Client: The target is cytidine deaminase from Gammaproteobacteria: MCDHYPALLTVAKQGAENAYAPYSNFPVGAAILMKDGQIIPGCNVENASYGLGLCAERNALTSAAAQGYKPGDIKELVLYIPHKQMFSPCGACRQFMSEFMAAETPVTATNIDGEKKHWTVAELLPDGFLMPE

The starting nanobody, numbered sequentially along its chain, is: DVQLQASGGGSVQAGGSLRLSCVASQNTSSFWTIGWYRQVPGSQRERVALIIIDLIDYAGSVEGRFTISRDNAKNSIYLQMNNLKPEDSAVYYCRAQKYLSYWGQGTQVTVSS

Predicted complex (target, then binder):
Amino acid sequence: MCDHYPALLTVAKQGAENAYAPYSNFPVGAAILMKDGQIIPGCNVENASYGLGLCAERNALTSAAAQGYKPGDIKELVLYIPHKQMFSPCGACRQFMSEFMAAETPVTATNIDGEKKHWTVAELLPDGFLMPE
Amino acid sequence: DVQLQASGGGSVQAGGSLRLSCVASQNTSSFWTIGWYRQVPGSQRERVALIIIDLIDYAGSVEGRFTISRDNAKNSIYLQMNNLKPEDSAVYYCRAQKYLSYWGQGTQVTVSS
């Protein structure tokens, strides 16, 4: 596997700087590498109605869709959390990733201290819901 | 406002070499991705050779034959194309991408058998 992680981390850090997180004060950045070599950033975008908030992962994935990318066009996703607290993607984001990313696609979360957690999309949501063909 | 100027295309016989150049109006290290794509009429543009931050990425069809390089002092990237094949005939475009994507004008490469 080609090691695109350092490049994606750089972009994810820049994404976190743009987060709109006034309610939690917990900015998160994301970056996805597309198969054509484009990197798309993401950041969390909160809302006073918390159910309308958008995680950094979903922000990046929806941005990719708006640019015309299709499910399966993603090579890798990296999350950056500029905090000591380490976390994994939430359930809504895991379902979203399952829709747009292949099962073997690598996902990495990195905190401010450089600690990492790694998964594939399949590991994040085993036996997840997909609409029958 | 970023401008890219691509040059170096031309006609060559199979087995020959060409060197493409792309000059950017600003420092090439300010972009996340910079490099070369190509397009045959009726097809989508395909990646050829990219510099992604500091990682060099080649399409499988050109690996071992093409070499991408960067000269930051000249705001330039280059594509050395060796052992050219008729299948390499295309319009070649340079692209620089950060939050926005910028394309150069194309330069035609024609490889005759």

Consultant: Every structure and binding effect here is a computational prediction, with no experimental measurement behind it.

Client: What does L50F do in the nanobody's CDR2?

Consultant: It is predicted to weaken binding sharply. L50 rests against the target's G37, but with phenylalanine the complex cannot be placed reliably. Glycine has no side chain, so its neighbor lies close to the backbone, where a rigid ring may not fit.

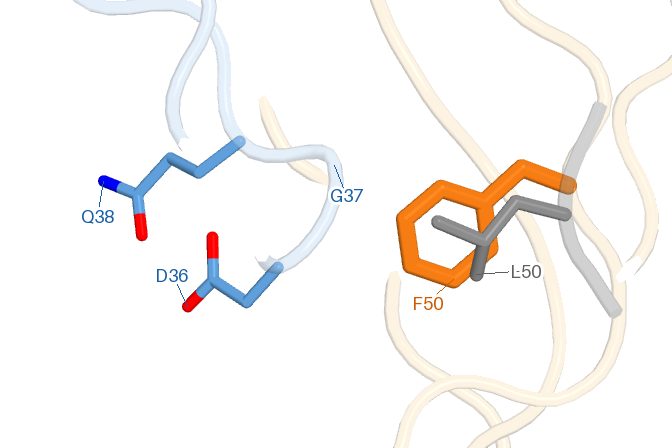
L50F beside target D36, G37 and Q38, with the old side chain gray, the new one orange and the target's residues blue. Only one of the repeated predictions is pictured each time, with dashes for its possible hydrogen bonds; the text counts only contacts that most of the models share.

Client: And R95G, in CDR3?

Consultant: This replacement is predicted to strengthen binding. R95 forms a salt bridge with target D36 and a hydrogen bond to target Q38. Glycine makes no lasting contact, while the binder's S101 picks up a bond to Q38. Perhaps confining the long, charged arginine costs more than its bonds repay. This becomes the parent sequence.

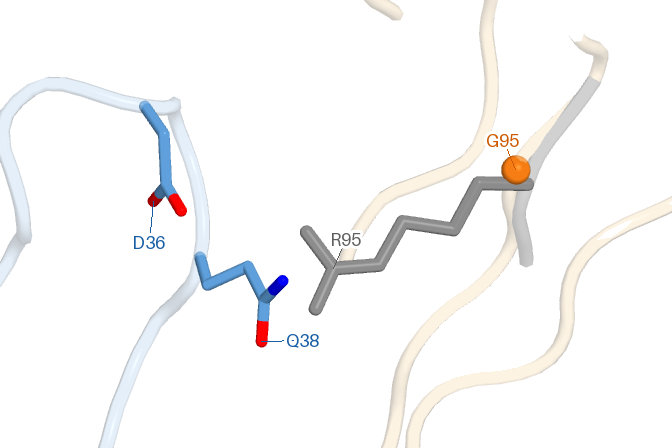
R95G with target D36 and Q38.

Client: What about L50R together with I53W?

Consultant: The pair is predicted to weaken binding severely. In the parent sequence, L50 touches target G37 and I53 touches target A7, whereas this design has no dependable binding arrangement. Both newcomers are large and face very small residues, so crowding is plausible, though either could be responsible.

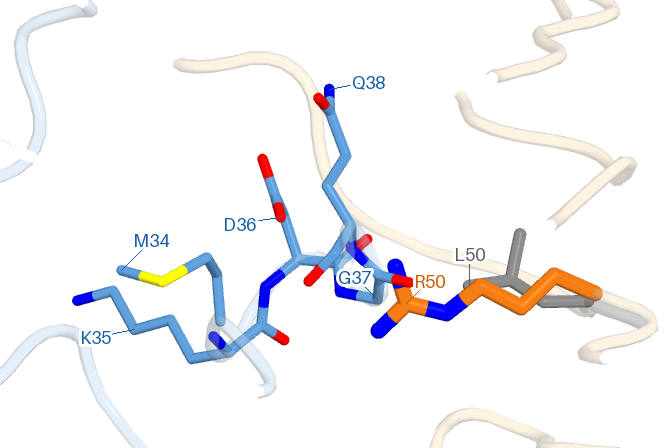
L50R laid onto the parent's pose, near target M34, K35, D36, G37 and Q38.

Client: How does I52L fare in CDR2?

Consultant: Leucine is predicted to strengthen binding. It meets target I39 just as isoleucine does, but its neighbors shift: the binder's I53 gains target T10, and L55 gains target P6 and A7. The binder's W32 gives up its packing against target Q14. Moving the side chain's branch point may let CDR2 settle better along the target's helix. I52L joins R95G in the parent sequence.

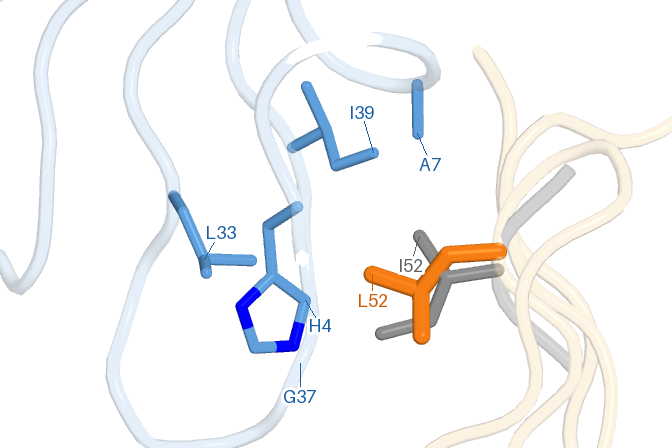
I52L among target H4, A7, L33, G37 and I39.

Client: Suppose T33V, in CDR1, is combined with L50F.

Consultant: That is predicted to weaken binding greatly. T33 hydrogen-bonds to the backbone of target G37, the same residue L50 leans on, and the new design finds no trustworthy fit. Valine resembles threonine without its hydroxyl, but L50F is already damaging alone, so valine's share is unknown.

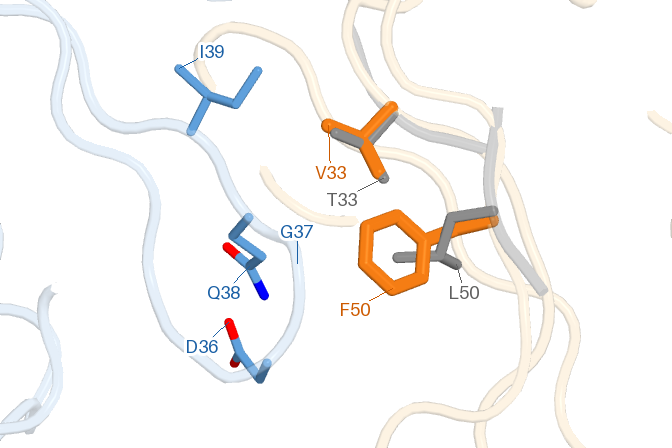
T33V and L50F beside target D36, G37, Q38 and I39.

Client: What happens with I53V and L55V in CDR2?

Consultant: Together they are predicted to strengthen binding. V53 keeps isoleucine's contacts with target A7 and T10. V55 touches just A7, whereas leucine also reaches target H4 and P6. Shorter hydrophobic side chains may sit more comfortably against this helix, although this design cannot separate their effects. Both enter the parent sequence.

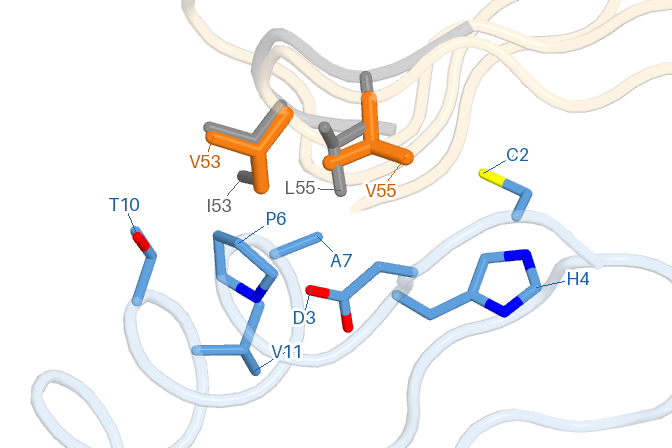
L55V and I53V with target C2, D3, H4, P6, A7, T10 and V11.

Client: How about W32F in CDR1 with Y99F in CDR3?

Consultant: These replacements are predicted to weaken binding. W32 lies against target V11 and P41 and hydrogen-bonds to Q14, while Y99 bonds to target N18. F32 touches V11, I39 and P41, and F99 touches P41, but neither ring has a polar group to keep those bonds. The added nonpolar contact apparently does not compensate, and the loss cannot be assigned to either position.

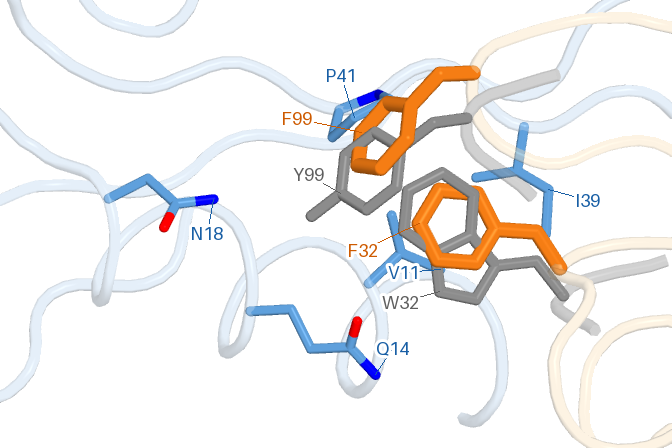
W32F and Y99F with target V11, Q14, N18, I39 and P41.

Client: What does L50F do on its own in the current parent sequence?

Consultant: Here too it is predicted to weaken binding by a wide margin. F50 loses leucine's hold on target G37. The binder's T33 trades its bond to the G37 backbone for contact with target I39, and V55 leaves target A7. The ring seems to disturb its neighbors as well as its own site.

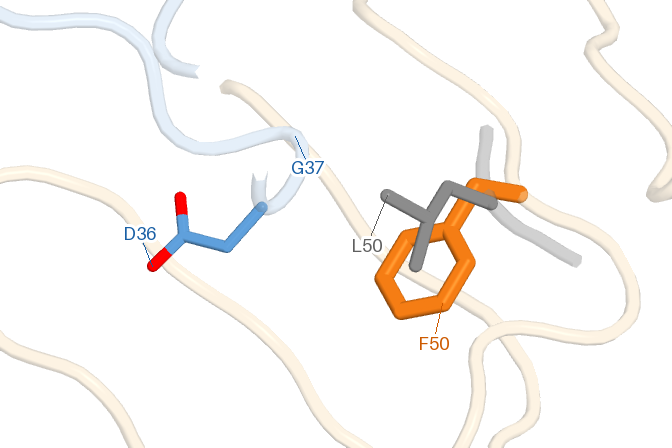
L50F next to target D36 and G37.

Client: And T33Q alone?

Consultant: Glutamine is predicted to weaken binding drastically. Threonine's bond to the backbone of target G37 gives way to an uncertain placement of the whole nanobody. Glutamine can form hydrogen bonds too, but its polar group sits farther out, which probably suits this close approach poorly.

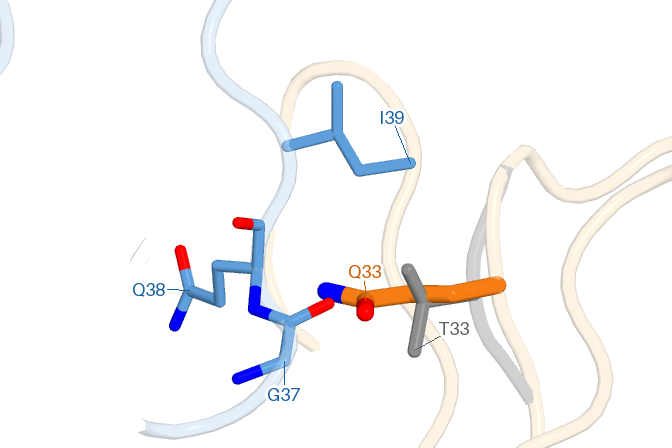
T33Q laid onto the parent's pose, beside target G37, Q38 and I39.

Client: What if V55L restores the original leucine?

Consultant: Going back is predicted to weaken binding. Leucine touches target H4 and P6 in place of valine's contact with A7, and the binder's L52 loses target I39. This isolates a preference for valine at 55, perhaps because the longer side chain nudges CDR2 out of position.

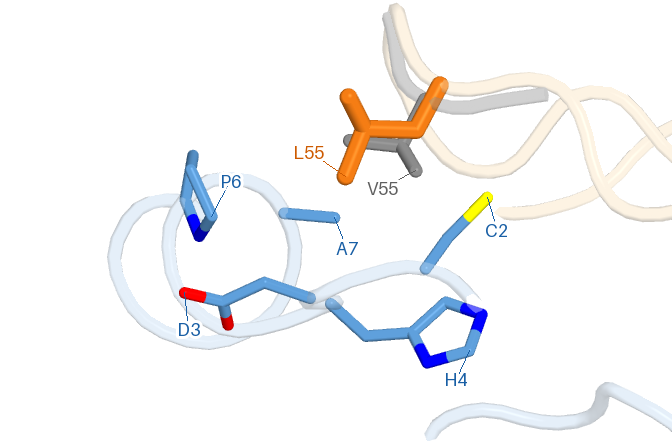
V55L with target C2, D3, H4, P6 and A7.

Client: What comes of T33I with D57R, in CDR1 and CDR2?

Consultant: The combination is predicted to weaken binding heavily. The parent sequence has T33 bonded to the backbone of target G37 and D57 bonded to target H4, but this design yields no credible complex. Isoleucine lacks the hydroxyl, and arginine reverses the charge near target K75. Either could matter.

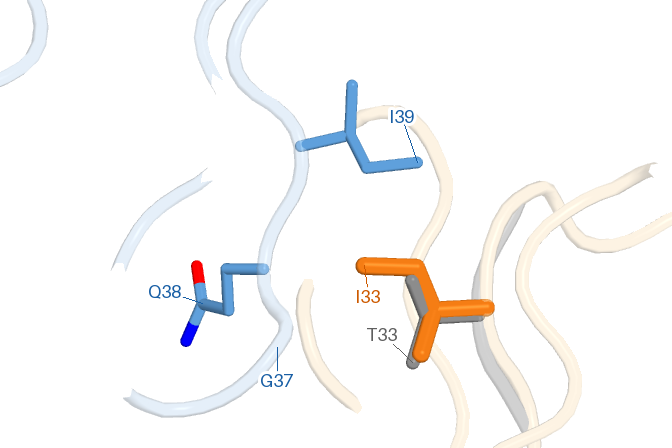
T33I laid onto the parent's pose, near target G37, Q38 and I39.

Client: How does Q97Y do in CDR3?

Consultant: Tyrosine is predicted to weaken binding. Q97 rests against target Q38 and hydrogen-bonds to the backbone of target I39. Y97 keeps the Q38 contact but bonds to target Q67 instead. Glutamine's amide is well suited to pairing with a strand's backbone, and the new bond appears to be a poorer substitute.

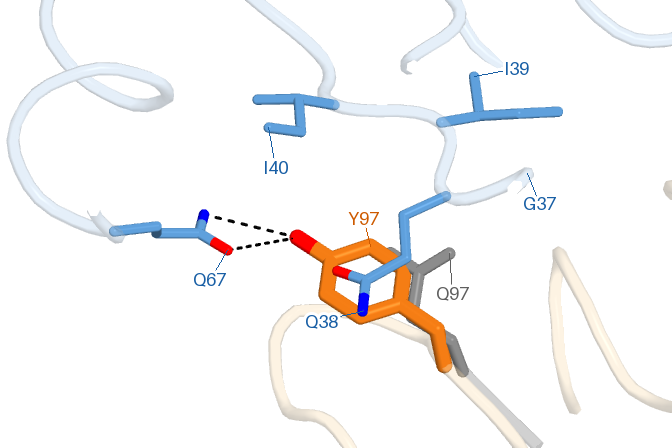
Q97Y with target G37, Q38, I39, I40 and Q67.

Client: And W32Y paired with V53D?

Consultant: They are predicted to weaken binding substantially. W32 normally meets target V11, P41 and Q14, and V53 meets target A7 and T10, but no clear binding mode emerges after the replacements. Tyrosine changes the ring's size and the position of its donor, while aspartate brings charge to a largely nonpolar contact. Their effects cannot be separated.

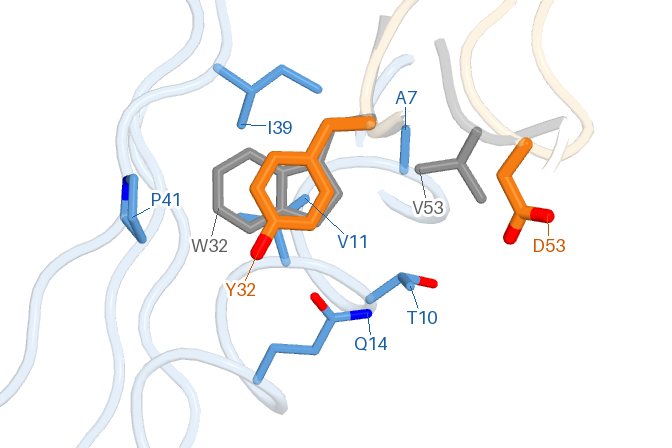
W32Y and V53D laid onto the parent's pose, with target A7, T10, V11, Q14, I39 and P41.

Client: What about W32L by itself?

Consultant: That replacement alone is predicted to weaken binding dramatically, leaving the nanobody's position unresolved. Leucine is hydrophobic, but it has neither tryptophan's broad face for target V11 and P41 nor its ring NH for target Q14. The site likely wants both features, in tryptophan's particular geometry.

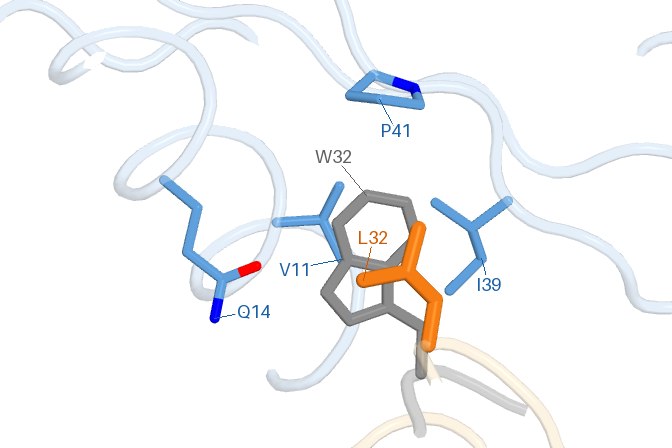
W32L with target V11, Q14, I39 and P41.

Client: What is the effect of L50I with S101M, the latter in CDR3?

Consultant: The pair is predicted to leave binding about the same. I50 touches target G37 as leucine does. M101 lies against target Q38 in place of serine's hydrogen bond, and the binder's V55 loses target A7. Both replacements may be tolerated, or their effects may cancel. The parent sequence stays as it is.

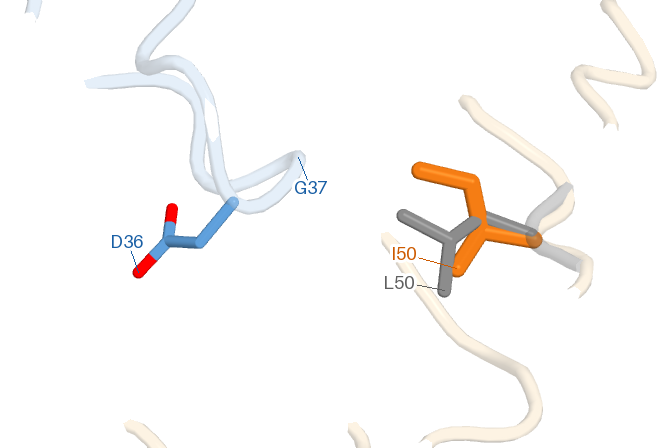
L50I beside target D36 and G37.

Client: How does D57Y turn out?

Consultant: It is predicted to weaken binding markedly. D57 hydrogen-bonds to target H4, whereas the tyrosine design cannot be positioned with any certainty. A large neutral ring is presumably a poor stand-in for a short carboxylate here.

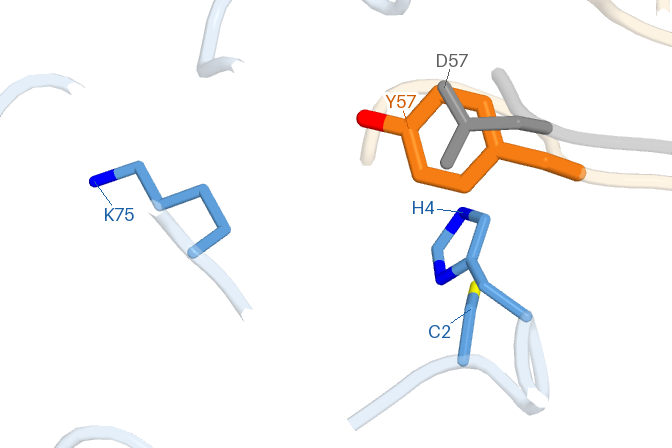
D57Y near target C2, H4 and K75.

Client: And T33K combined with L50I?

Consultant: This design is predicted to weaken binding steeply. T33 and L50 both meet target G37 in the parent sequence, and replacing them leaves no convincing complex. Since I50 appears in a design with little predicted change, the long, charged lysine is the likelier cause, though it is not tested alone.

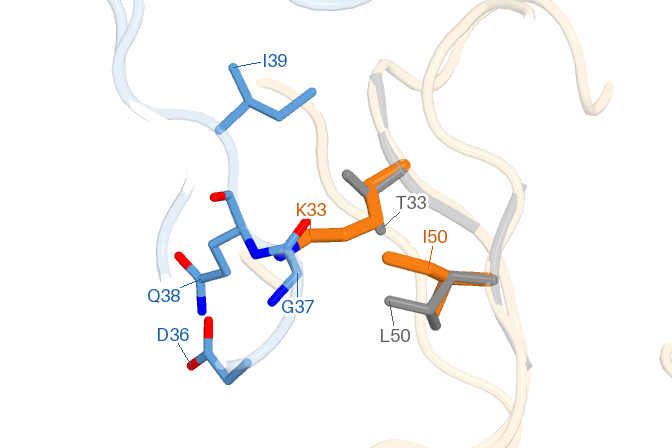
T33K and L50I laid onto the parent's pose, with target D36, G37, Q38 and I39.

Client: What does D57E do?

Consultant: Glutamate is predicted to weaken binding by a large amount. It retains aspartate's hydrogen bond to target H4, also presses against that residue, and adds a salt bridge with target K75. These contacts do not explain the result, and they show that a richer set of interactions need not mean a better design.

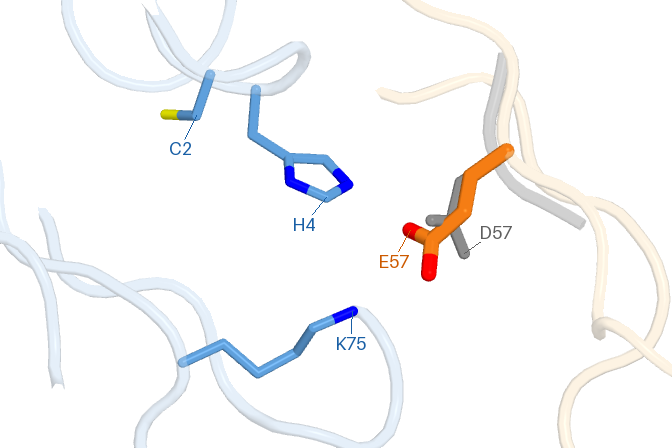
D57E with target C2, H4 and K75.

Client: Which design is best overall?

Consultant: The one carrying I52L, I53V, L55V and R95G. Together these are predicted to strengthen binding greatly over the start, with a confidently modelled interface. Its sequence is: DVQLQASGGGSVQAGGSLRLSCVASQNTSSFWTIGWYRQVPGSQRERVALILVDVIDYAGSVEGRFTISRDNAKNSIYLQMNNLKPEDSAVYYCGAQKYLSYWGQGTQVTVSS

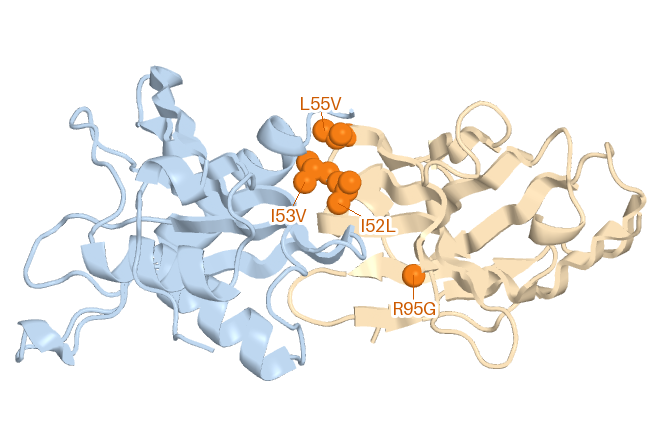
The whole final complex, with the target pale blue, the binder pale orange and side chains that differ from the start as orange spheres.

Client: So what does this target want from a binder?

Consultant: The predictions favor a close fit to the target's backbone from D36 to I39. The binder's T33 bonds to the backbone at G37, Q97 at I39 and framework Y37 at D36, although Y37 is never varied. Position 33 does best with small, hydroxyl-bearing threonine, and 97 with glutamine's amide. Position 50, against target G37, suits leucine and possibly isoleucine.

Along the target's nearby helix, they favor tryptophan at binder position 32, covering target V11 and neighboring P41 while bonding to Q14. CDR2 does best with modest hydrophobic side chains: L52 against target G37 and I39, V53 against A7 and T10, and V55 against A7. Aspartate is preferred at 57, bonded to target H4, and glycine is preferred over arginine at 95. The binder's Y99 and S101 bond to target N18 and Q38, but neither is tested separately. Framework R47 sits near the like-charged target K75, with untested consequences.

The predictions argue against a ring at 50, longer side chains at 33, 55 or 57, and smaller ones at 32. They also caution against choosing a replacement just because it adds a salt bridge or touches more of the target.